User: What surface does this minibinder cover on its target, an NlpE-like protein from Maribacter?

Target: MKYFSLLLTFFFALSCNDPKKKINSTAFELSEIPEYLYGCSCLFSKTKEEFESEKYIYFDDFGDNCLISIDNKIVFLKPNGNHYSNAYFTAYIQNKIQIDEGYEHTSYNAELIIVDKKGNKQIYNVYGLCGC

Starting binder: QRRRRLLRRRRMLFLAAIMERGGEDILPLEDVEELMEGFDEFLEEQGVEDDEELSEEEEAELIEEAAEEILAAFLERKRRRRRQ

In silico complex, binder last:
């Protein structure tokens, strides 16, 4: 079982947990990031309604750090070329279309691309803001 | 307010330092919450006010000290729980 991220003892208790994979046809599932990590940044949600409810799925701080959440685990990514990556995932925003410009922020529709190390790719339509 | 912006900035810097020191790219949400509670306690113990501005050097030293102390304590607690 060495290659399962079980290299870290934290994964030992994966515990058999759950039979969630019984019907899951996707390689990974995007989840919400913690609210309290916000600052001057870009933040995105799956929908405008979720954004207004402060349910975010993507954060970056303008080229230094990026956070996403996959299966309720916080994934920390660093800049790598024009994308953000670590040993497990690559993530990036593309095709940003400005919707509105408000006080100290600009809102966008965009695409969030996430690729795992096996090459499984998911594309999310997202809504968000960049600013303070 | 400026107070909220400073705290959020410091929390982000702390998390980045934790991930670099621990060599971790992924953490369960509950572990992040535990580490962040430790960071909030650390700031309180150091007497750093939420709205207290620090130089870049002072902030970096604070963050590095917090990350070292809190990560060490966190790993020991995880080790102890694992033995249960």
């Amino acid at each position: 079982m060495k290659y399962f991220s079980l290299l870290l003892t934290f994964f030992f208790a994966l515990s058999c947990n759950d039979p969630k994979k019984k019907i899951n046809s996707t390689a990974f599932e995007l989840s919400e990031i913690p609210e309290y990590l916000y600052g001057c940044s870009c933040l995105f949600s799956k929908t405008k309604e979720e954004f207004e409810s402060e349910k975010y799925i993507y954060f970056d701080d303008f080229g230094d750090n990026c956070l996403i959440s996959i299966d309720n685990k916080i994934v920390f990514l660093k800049p790598n070329g024009n994308h953000y990556s670590n040993a497990y995932f690559t993530a990036y925003i593309q095709n940003k279309i400005q919707i509105d410009e408000g006080y100290e922020h600009t809102s966008y529709n965009a695409e969030l691309i996430i690729v795992d190390k096996k090459g499984n790719k998911q594309i999310y339509n997202v809504y968000g803001l960049c600013g303070c | 307010q400026r107070r909220r912006r400073l705290l959020r900035r410091r929390r982000m810097l702390f998390l980045a330092a934790i991930m670099e020191r621990g060599g971790e790219d992924i953490l369960p949400l509950e572990d992040v919450e535990e580490l962040m509670e430790g960071f909030d306690e650390f700031l309180e113990e150091q007497g750093v006010e939420d709205d207290e501005e620090l130089s870049e050097e002072e902030e970096a030293e604070l963050i590095e000290e917090a990350a070292e102390e809190i990560l060490a304590a966190f790993l020991e607690r995880k080790r102890r729980r694992r033995r249960q």

Model: It covers a hydrophobic patch on the target's strands, including Phe59, Leu67, Ile74 and Phe76, and loops bearing Tyr36, Tyr38 and Tyr88. All structures and changes in binding here are predictions, not measurements.

User: What do the binder swaps R3F and D25E do?

Model: Computed binding holds about level, so the start remains the running best. Position 3, in the first helix, has no steady contact either way. In the loop, Glu25 keeps Asp25's contacts and adds hydrogen bonds to target Asn86 and Ala87, without evident benefit.

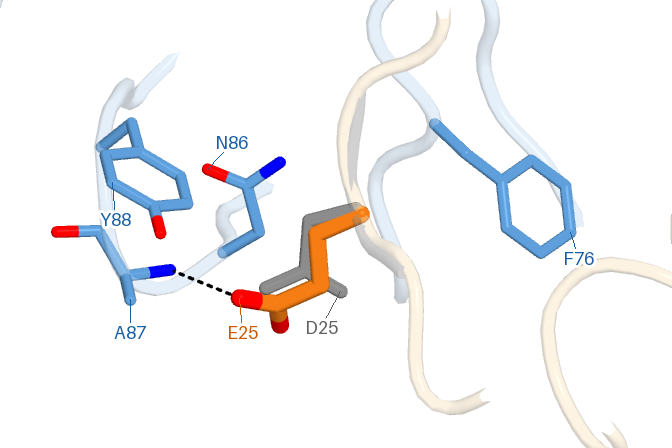
D25E beside target Phe76, Asn86, Ala87 and Tyr88, with the old side chain gray, the new orange and target residues blue. The close-ups each come from a single predicted structure, whose polar contacts are dashed; the discussion ignores those that don't recur across predictions.

User: What about Q1P with R8D?

Model: Computed binding goes up, making this the running best. Position 1 stays free of steady contacts. In the first helix, Arg8 lay against target Tyr38 and hydrogen-bonded to its backbone, whereas Asp8 only grazes target Tyr36. The binder shifts, and these contacts don't explain the gain.

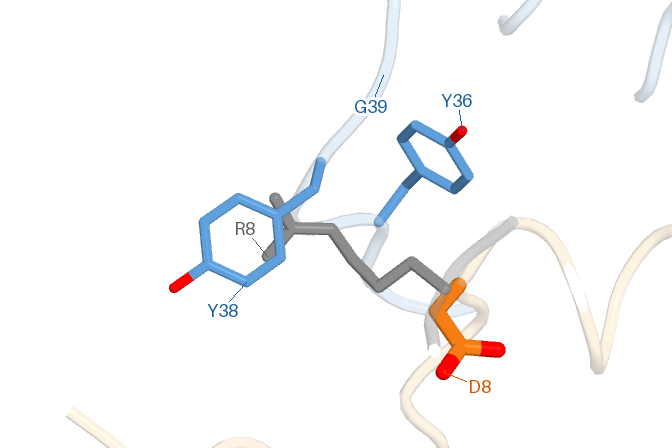
R8D with target Tyr36 and Tyr38.

User: Building on that, M19L and D25K?

Model: Computed binding goes down sharply, and neither is kept. Leu19, in the first helix, meets target Phe76 as methionine did, and Lys25 retains Asp25's contacts. Leucine's branched shape or the reversed charge may be responsible.

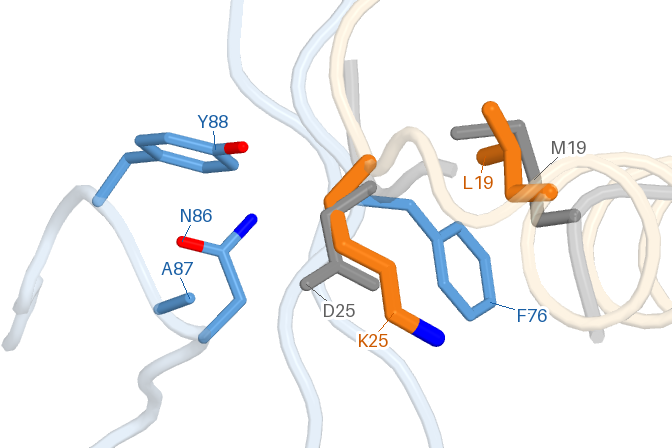
M19L and D25K near target Phe76, Asn86 and Tyr88.

User: And L7H with L29D?

Model: This step sends computed binding far down. His7 loses leucine's contact with target Tyr36. In the second helix, Asp29 keeps the backbone hydrogen bond to target Asn72 but leaves Ile74 as the binder moves. Losing two hydrophobic contacts is a plausible cause.

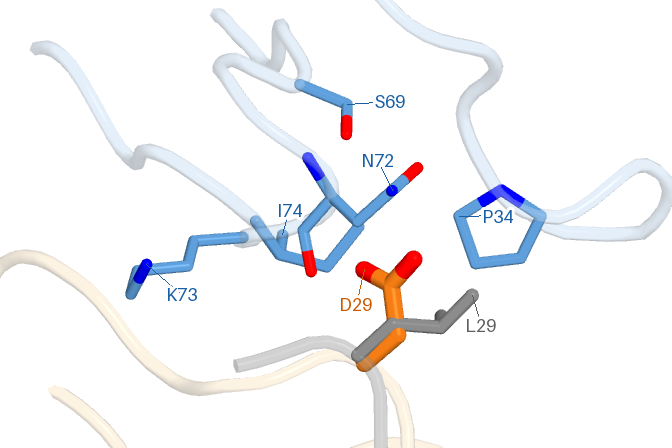
L29D near target Asn72 and Ile74.

User: How do L15N and M19K fare?

Model: Computed binding drops steeply. Leu15 and Met19 both rested on target Phe76, which probably suits polar replacements poorly. The new complex cannot be placed reliably, so its contacts are unknown.

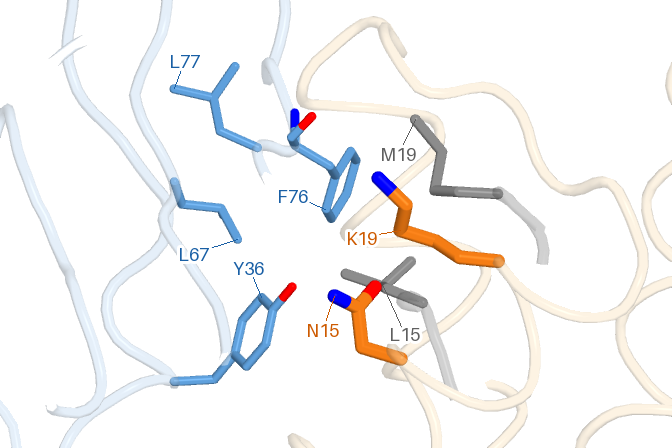
L15N and M19K with target Tyr36, Leu67 and Phe76.

User: What if D25K comes with L27V?

Model: Computed binding goes down. Lys25 loses contact with target Tyr88 in a shifted pose, while Val27, in the binder's strand, preserves the backbone bond to target Ile74. Both steps containing Lys25 lose ground, though neither isolates it.

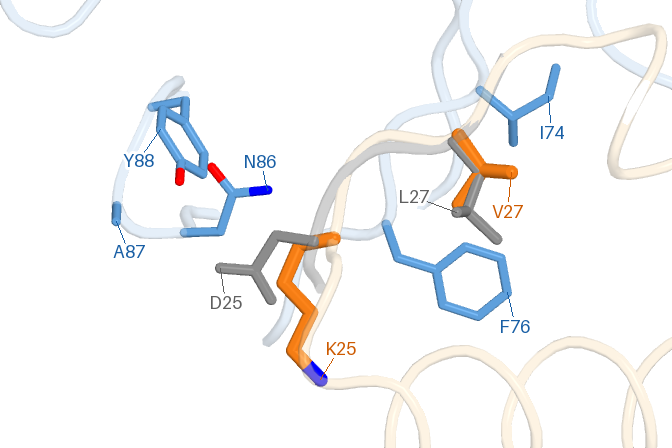
D25K and L27V near target Ile74, Phe76 and Tyr88.

User: L7V and P28E?

Model: Down goes computed binding. Strand residue Glu28 forms a salt bridge with target Lys73, which proline only brushed, but the shorter Val7 loses target Tyr36 and the binder shifts. A new salt bridge does not guarantee a net gain.

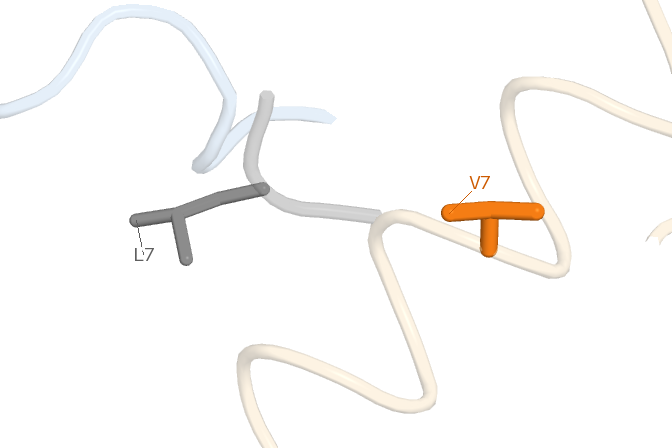
L7V, with the old binder laid onto the new pose and no target residue near enough to draw.

User: What happens with R3F and L29I?

Model: Computed binding is essentially unchanged. Arg3, which in this running best forms a salt bridge with target Glu35, gives way to a ring against target Pro34. Ile29 keeps leucine's contacts with target Asn72 and Ile74, as suits a similar hydrophobic side chain.

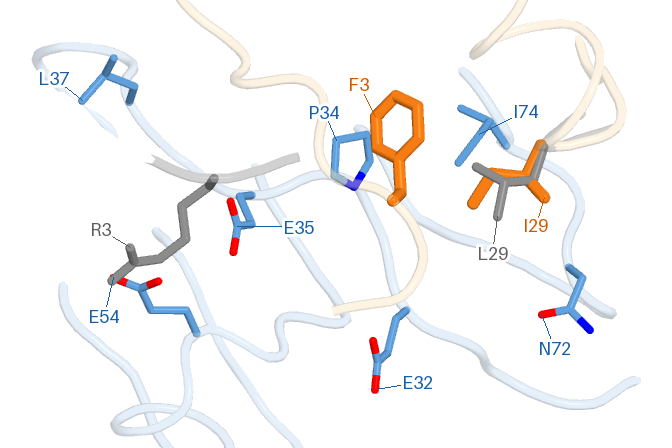
R3F and L29I with target Pro34, Glu35, Asn72 and Ile74.

User: And L7V paired with L15H?

Model: There is little change in computed binding. Val7 again loses target Tyr36, but His15 hydrogen-bonds to that tyrosine while retaining Leu15's contact with target Phe76. This, or other contacts gained as the binder shifts, may compensate.

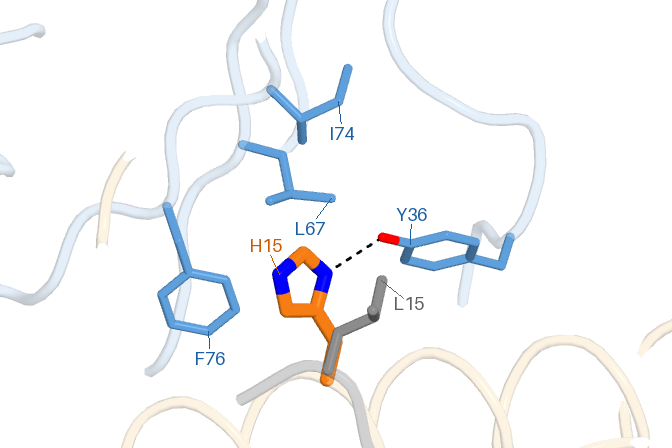
L15H near target Tyr36 and Phe76.

User: What do M12Y and M19F do?

Model: Computed binding goes up greatly, and this becomes the running best. In the first helix, Tyr12 keeps methionine's contacts with target Phe59 and Leu67, adds Leu37, and hydrogen-bonds to Asp61 and Asn65. Phe19 reaches target Ile74 as well as Phe76, and the pose adjusts. The rings probably fill the hydrophobic patch better, with tyrosine's hydroxyl suiting its polar rim, but neither swap can be credited alone.

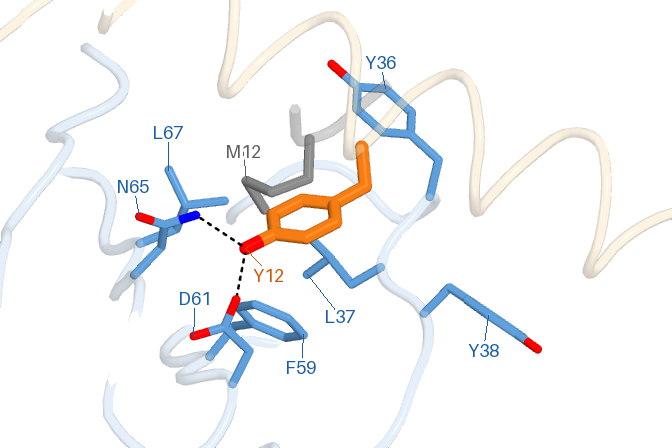
M12Y among target Leu37, Phe59, Asp61, Asn65 and Leu67.

User: From there, R3F and R4K?

Model: Computed binding stays about where it was. Position 3 has no lasting contact before or after, and Lys4 skims target Glu35 where arginine skimmed Glu35 and Glu54. Both positions seem peripheral.

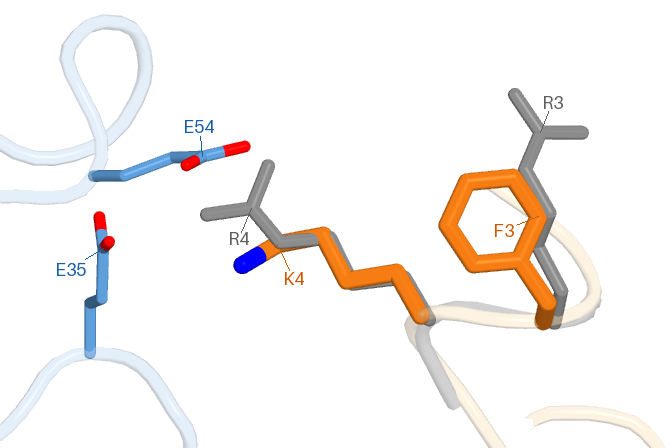
R3F and R4K with target Glu35 and Glu54.

User: R4K with L29I?

Model: Computed binding hardly moves. Lys4 loses arginine's faint contacts, while Ile29 keeps the backbone bond to target Asn72 and lies against both it and Ile74. Isoleucine again seems an adequate substitute.

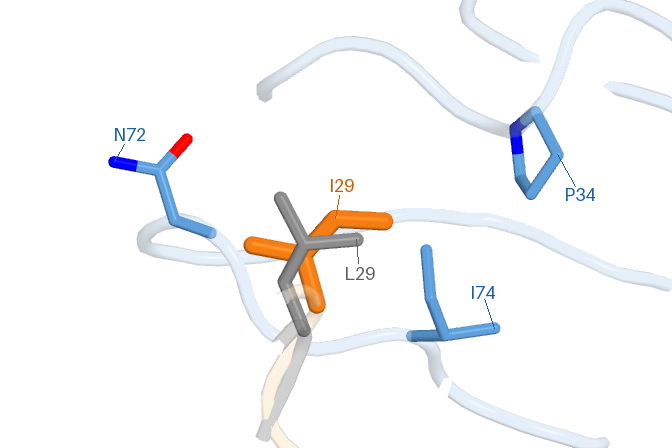
L29I near target Pro34, Asn72 and Ile74.

User: How do R3F and D25E behave on this running best?

Model: They leave computed binding roughly level. Phe3 finds no steady partner, and Glu25 again adds hydrogen bonds to target Asn86 and Ala87. Such bonds may do little more than replace those made with water.

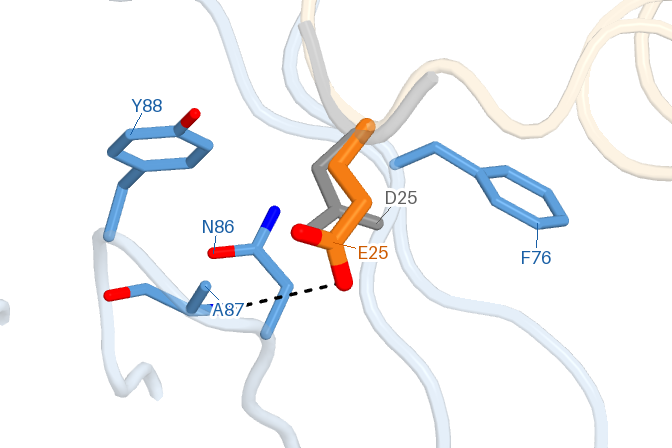
D25E with target Phe76, Asn86, Ala87 and Tyr88.

User: And E20K with D25E?

Model: No real change in computed binding follows. In the first helix, Lys20 still touches target Phe76 but loses Glu20's salt bridge to target Lys78, while Glu25 adds its usual bonds. The bridge appears dispensable in this pairing.

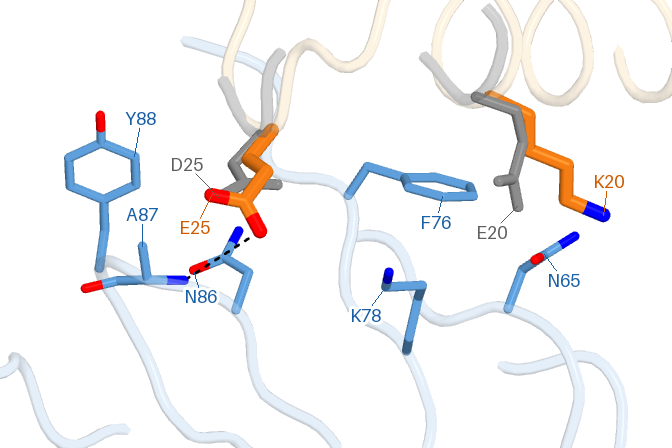
E20K and D25E near target Phe76, Lys78 and Asn86.

User: What about L15F and L27K?

Model: Computed binding goes down a long way. Leu15 only grazed the target, whereas Phe15 presses against its Leu37, Leu67 and Ile74. Lys27 keeps the backbone bond and now lies against target Lys73. The binder shifts, losing first-helix contacts with target Tyr36, Tyr38 and Leu67. Crowding by the ring or repulsion between the lysines could be the cause.

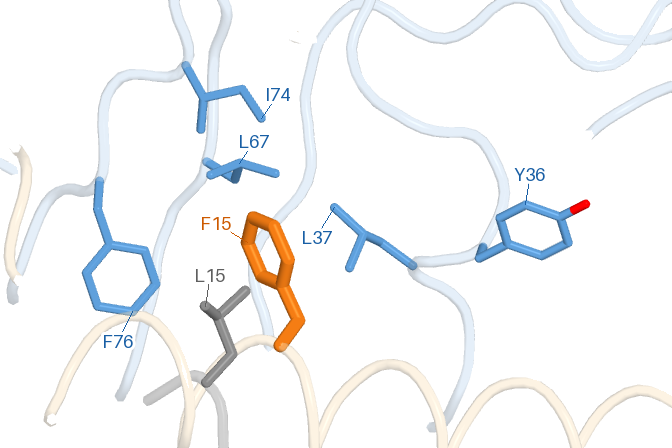
L15F among target Leu37, Leu67 and Ile74.

User: L27E together with L29F?

Model: Computed binding falls heavily. The binder adopts a different pose, with Glu27 on target Tyr88 and Phe29 against target Ile70, Lys73, Val75 and Phe89. The backbone bonds to target Ile74 and Asn72 are gone, suggesting that the new packing cannot replace the strand pairing.

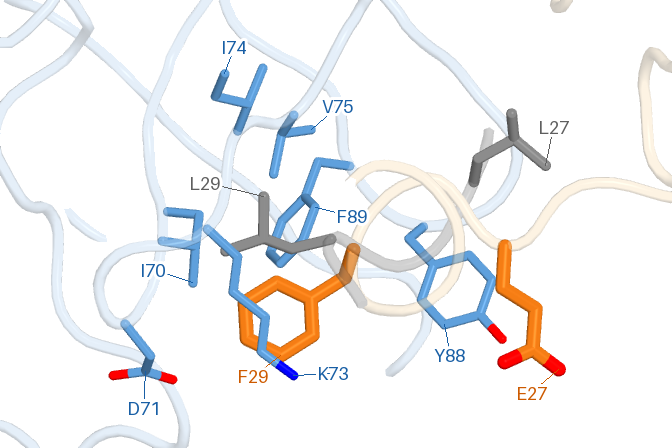
L27E and L29F near target Lys73, Val75, Tyr88 and Phe89, with the old binder laid onto the new pose.

User: How about R9K and D25E?

Model: Computed binding is much the same. In the first helix, Lys9 preserves arginine's charge and its contact with target Tyr38, and Glu25's extra hydrogen bonds again bring no clear advantage.

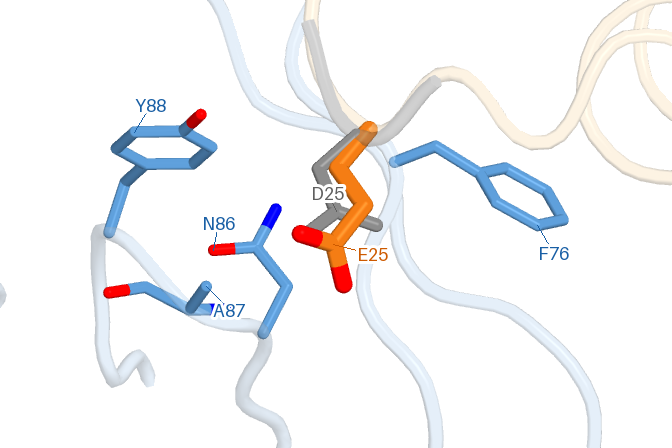
D25E alongside target Asn86, Ala87 and Tyr88.

User: And D8G with L27F?

Model: This step takes computed binding down. Gly8 trades Asp8's contact with target Tyr36 for a backbone bond to Tyr38, and Phe27 keeps the bond to target Ile74. Despite some new contacts elsewhere, binder Arg5 and Arg9 lose target Tyr38, and binder Glu20 loses target Phe76. Glycine may loosen the helix, though Phe27 could also contribute.

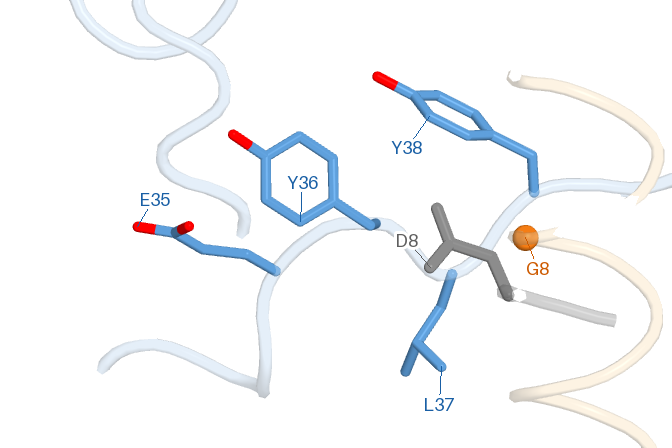
D8G near target Tyr36 and Tyr38.

User: Which design is best overall?

Model: The one carrying Q1P, R8D, M12Y and M19F, which has a confidently modelled interface and computed binding far above the start.

Its sequence: PRRRRLLDRRRYLFLAAIFERGGEDILPLEDVEELMEGFDEFLEEQGVEDDEELSEEEEAELIEEAAEEILAAFLERKRRRRRQ

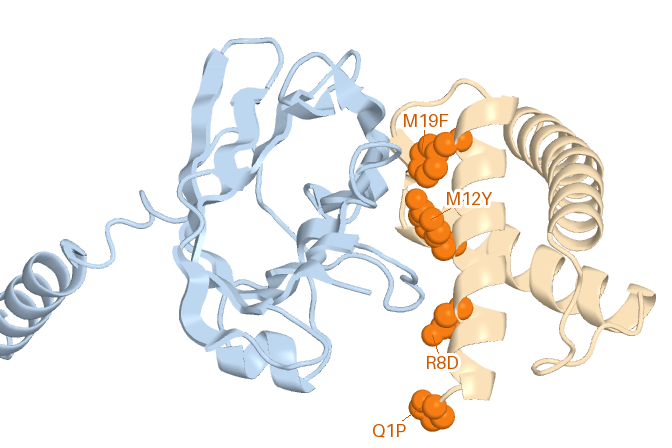
The whole final complex, with the target pale blue, the binder pale orange and side chains changed from the start as orange spheres.

User: What does this target want from a binder?

Model: The predictions favor aromatic side chains at binder positions 12 and 19, tried as a pair: tyrosine spanning target Phe59, Leu67 and their polar neighbors, and phenylalanine over target Ile74 and Phe76. They also favor backbone bonds from binder positions 25, 27 and 29 to target Phe76, Ile74 and Asn72, with an acidic residue at 25, leucine at 27, and leucine or isoleucine at 29. Binder Ile26, Val32 and Met36 supply further hydrophobic contacts but were never varied.

Since every step pairs two swaps, the warnings are tentative. In the binder, the predictions argue against lysine at 25, leucine or lysine at 19, asparagine or phenylalanine at 15, aspartate or phenylalanine at 29, glycine at 8, and replacing Leu27. Extra polar contacts around the binder's loop and strand bring no evident gain in computed binding.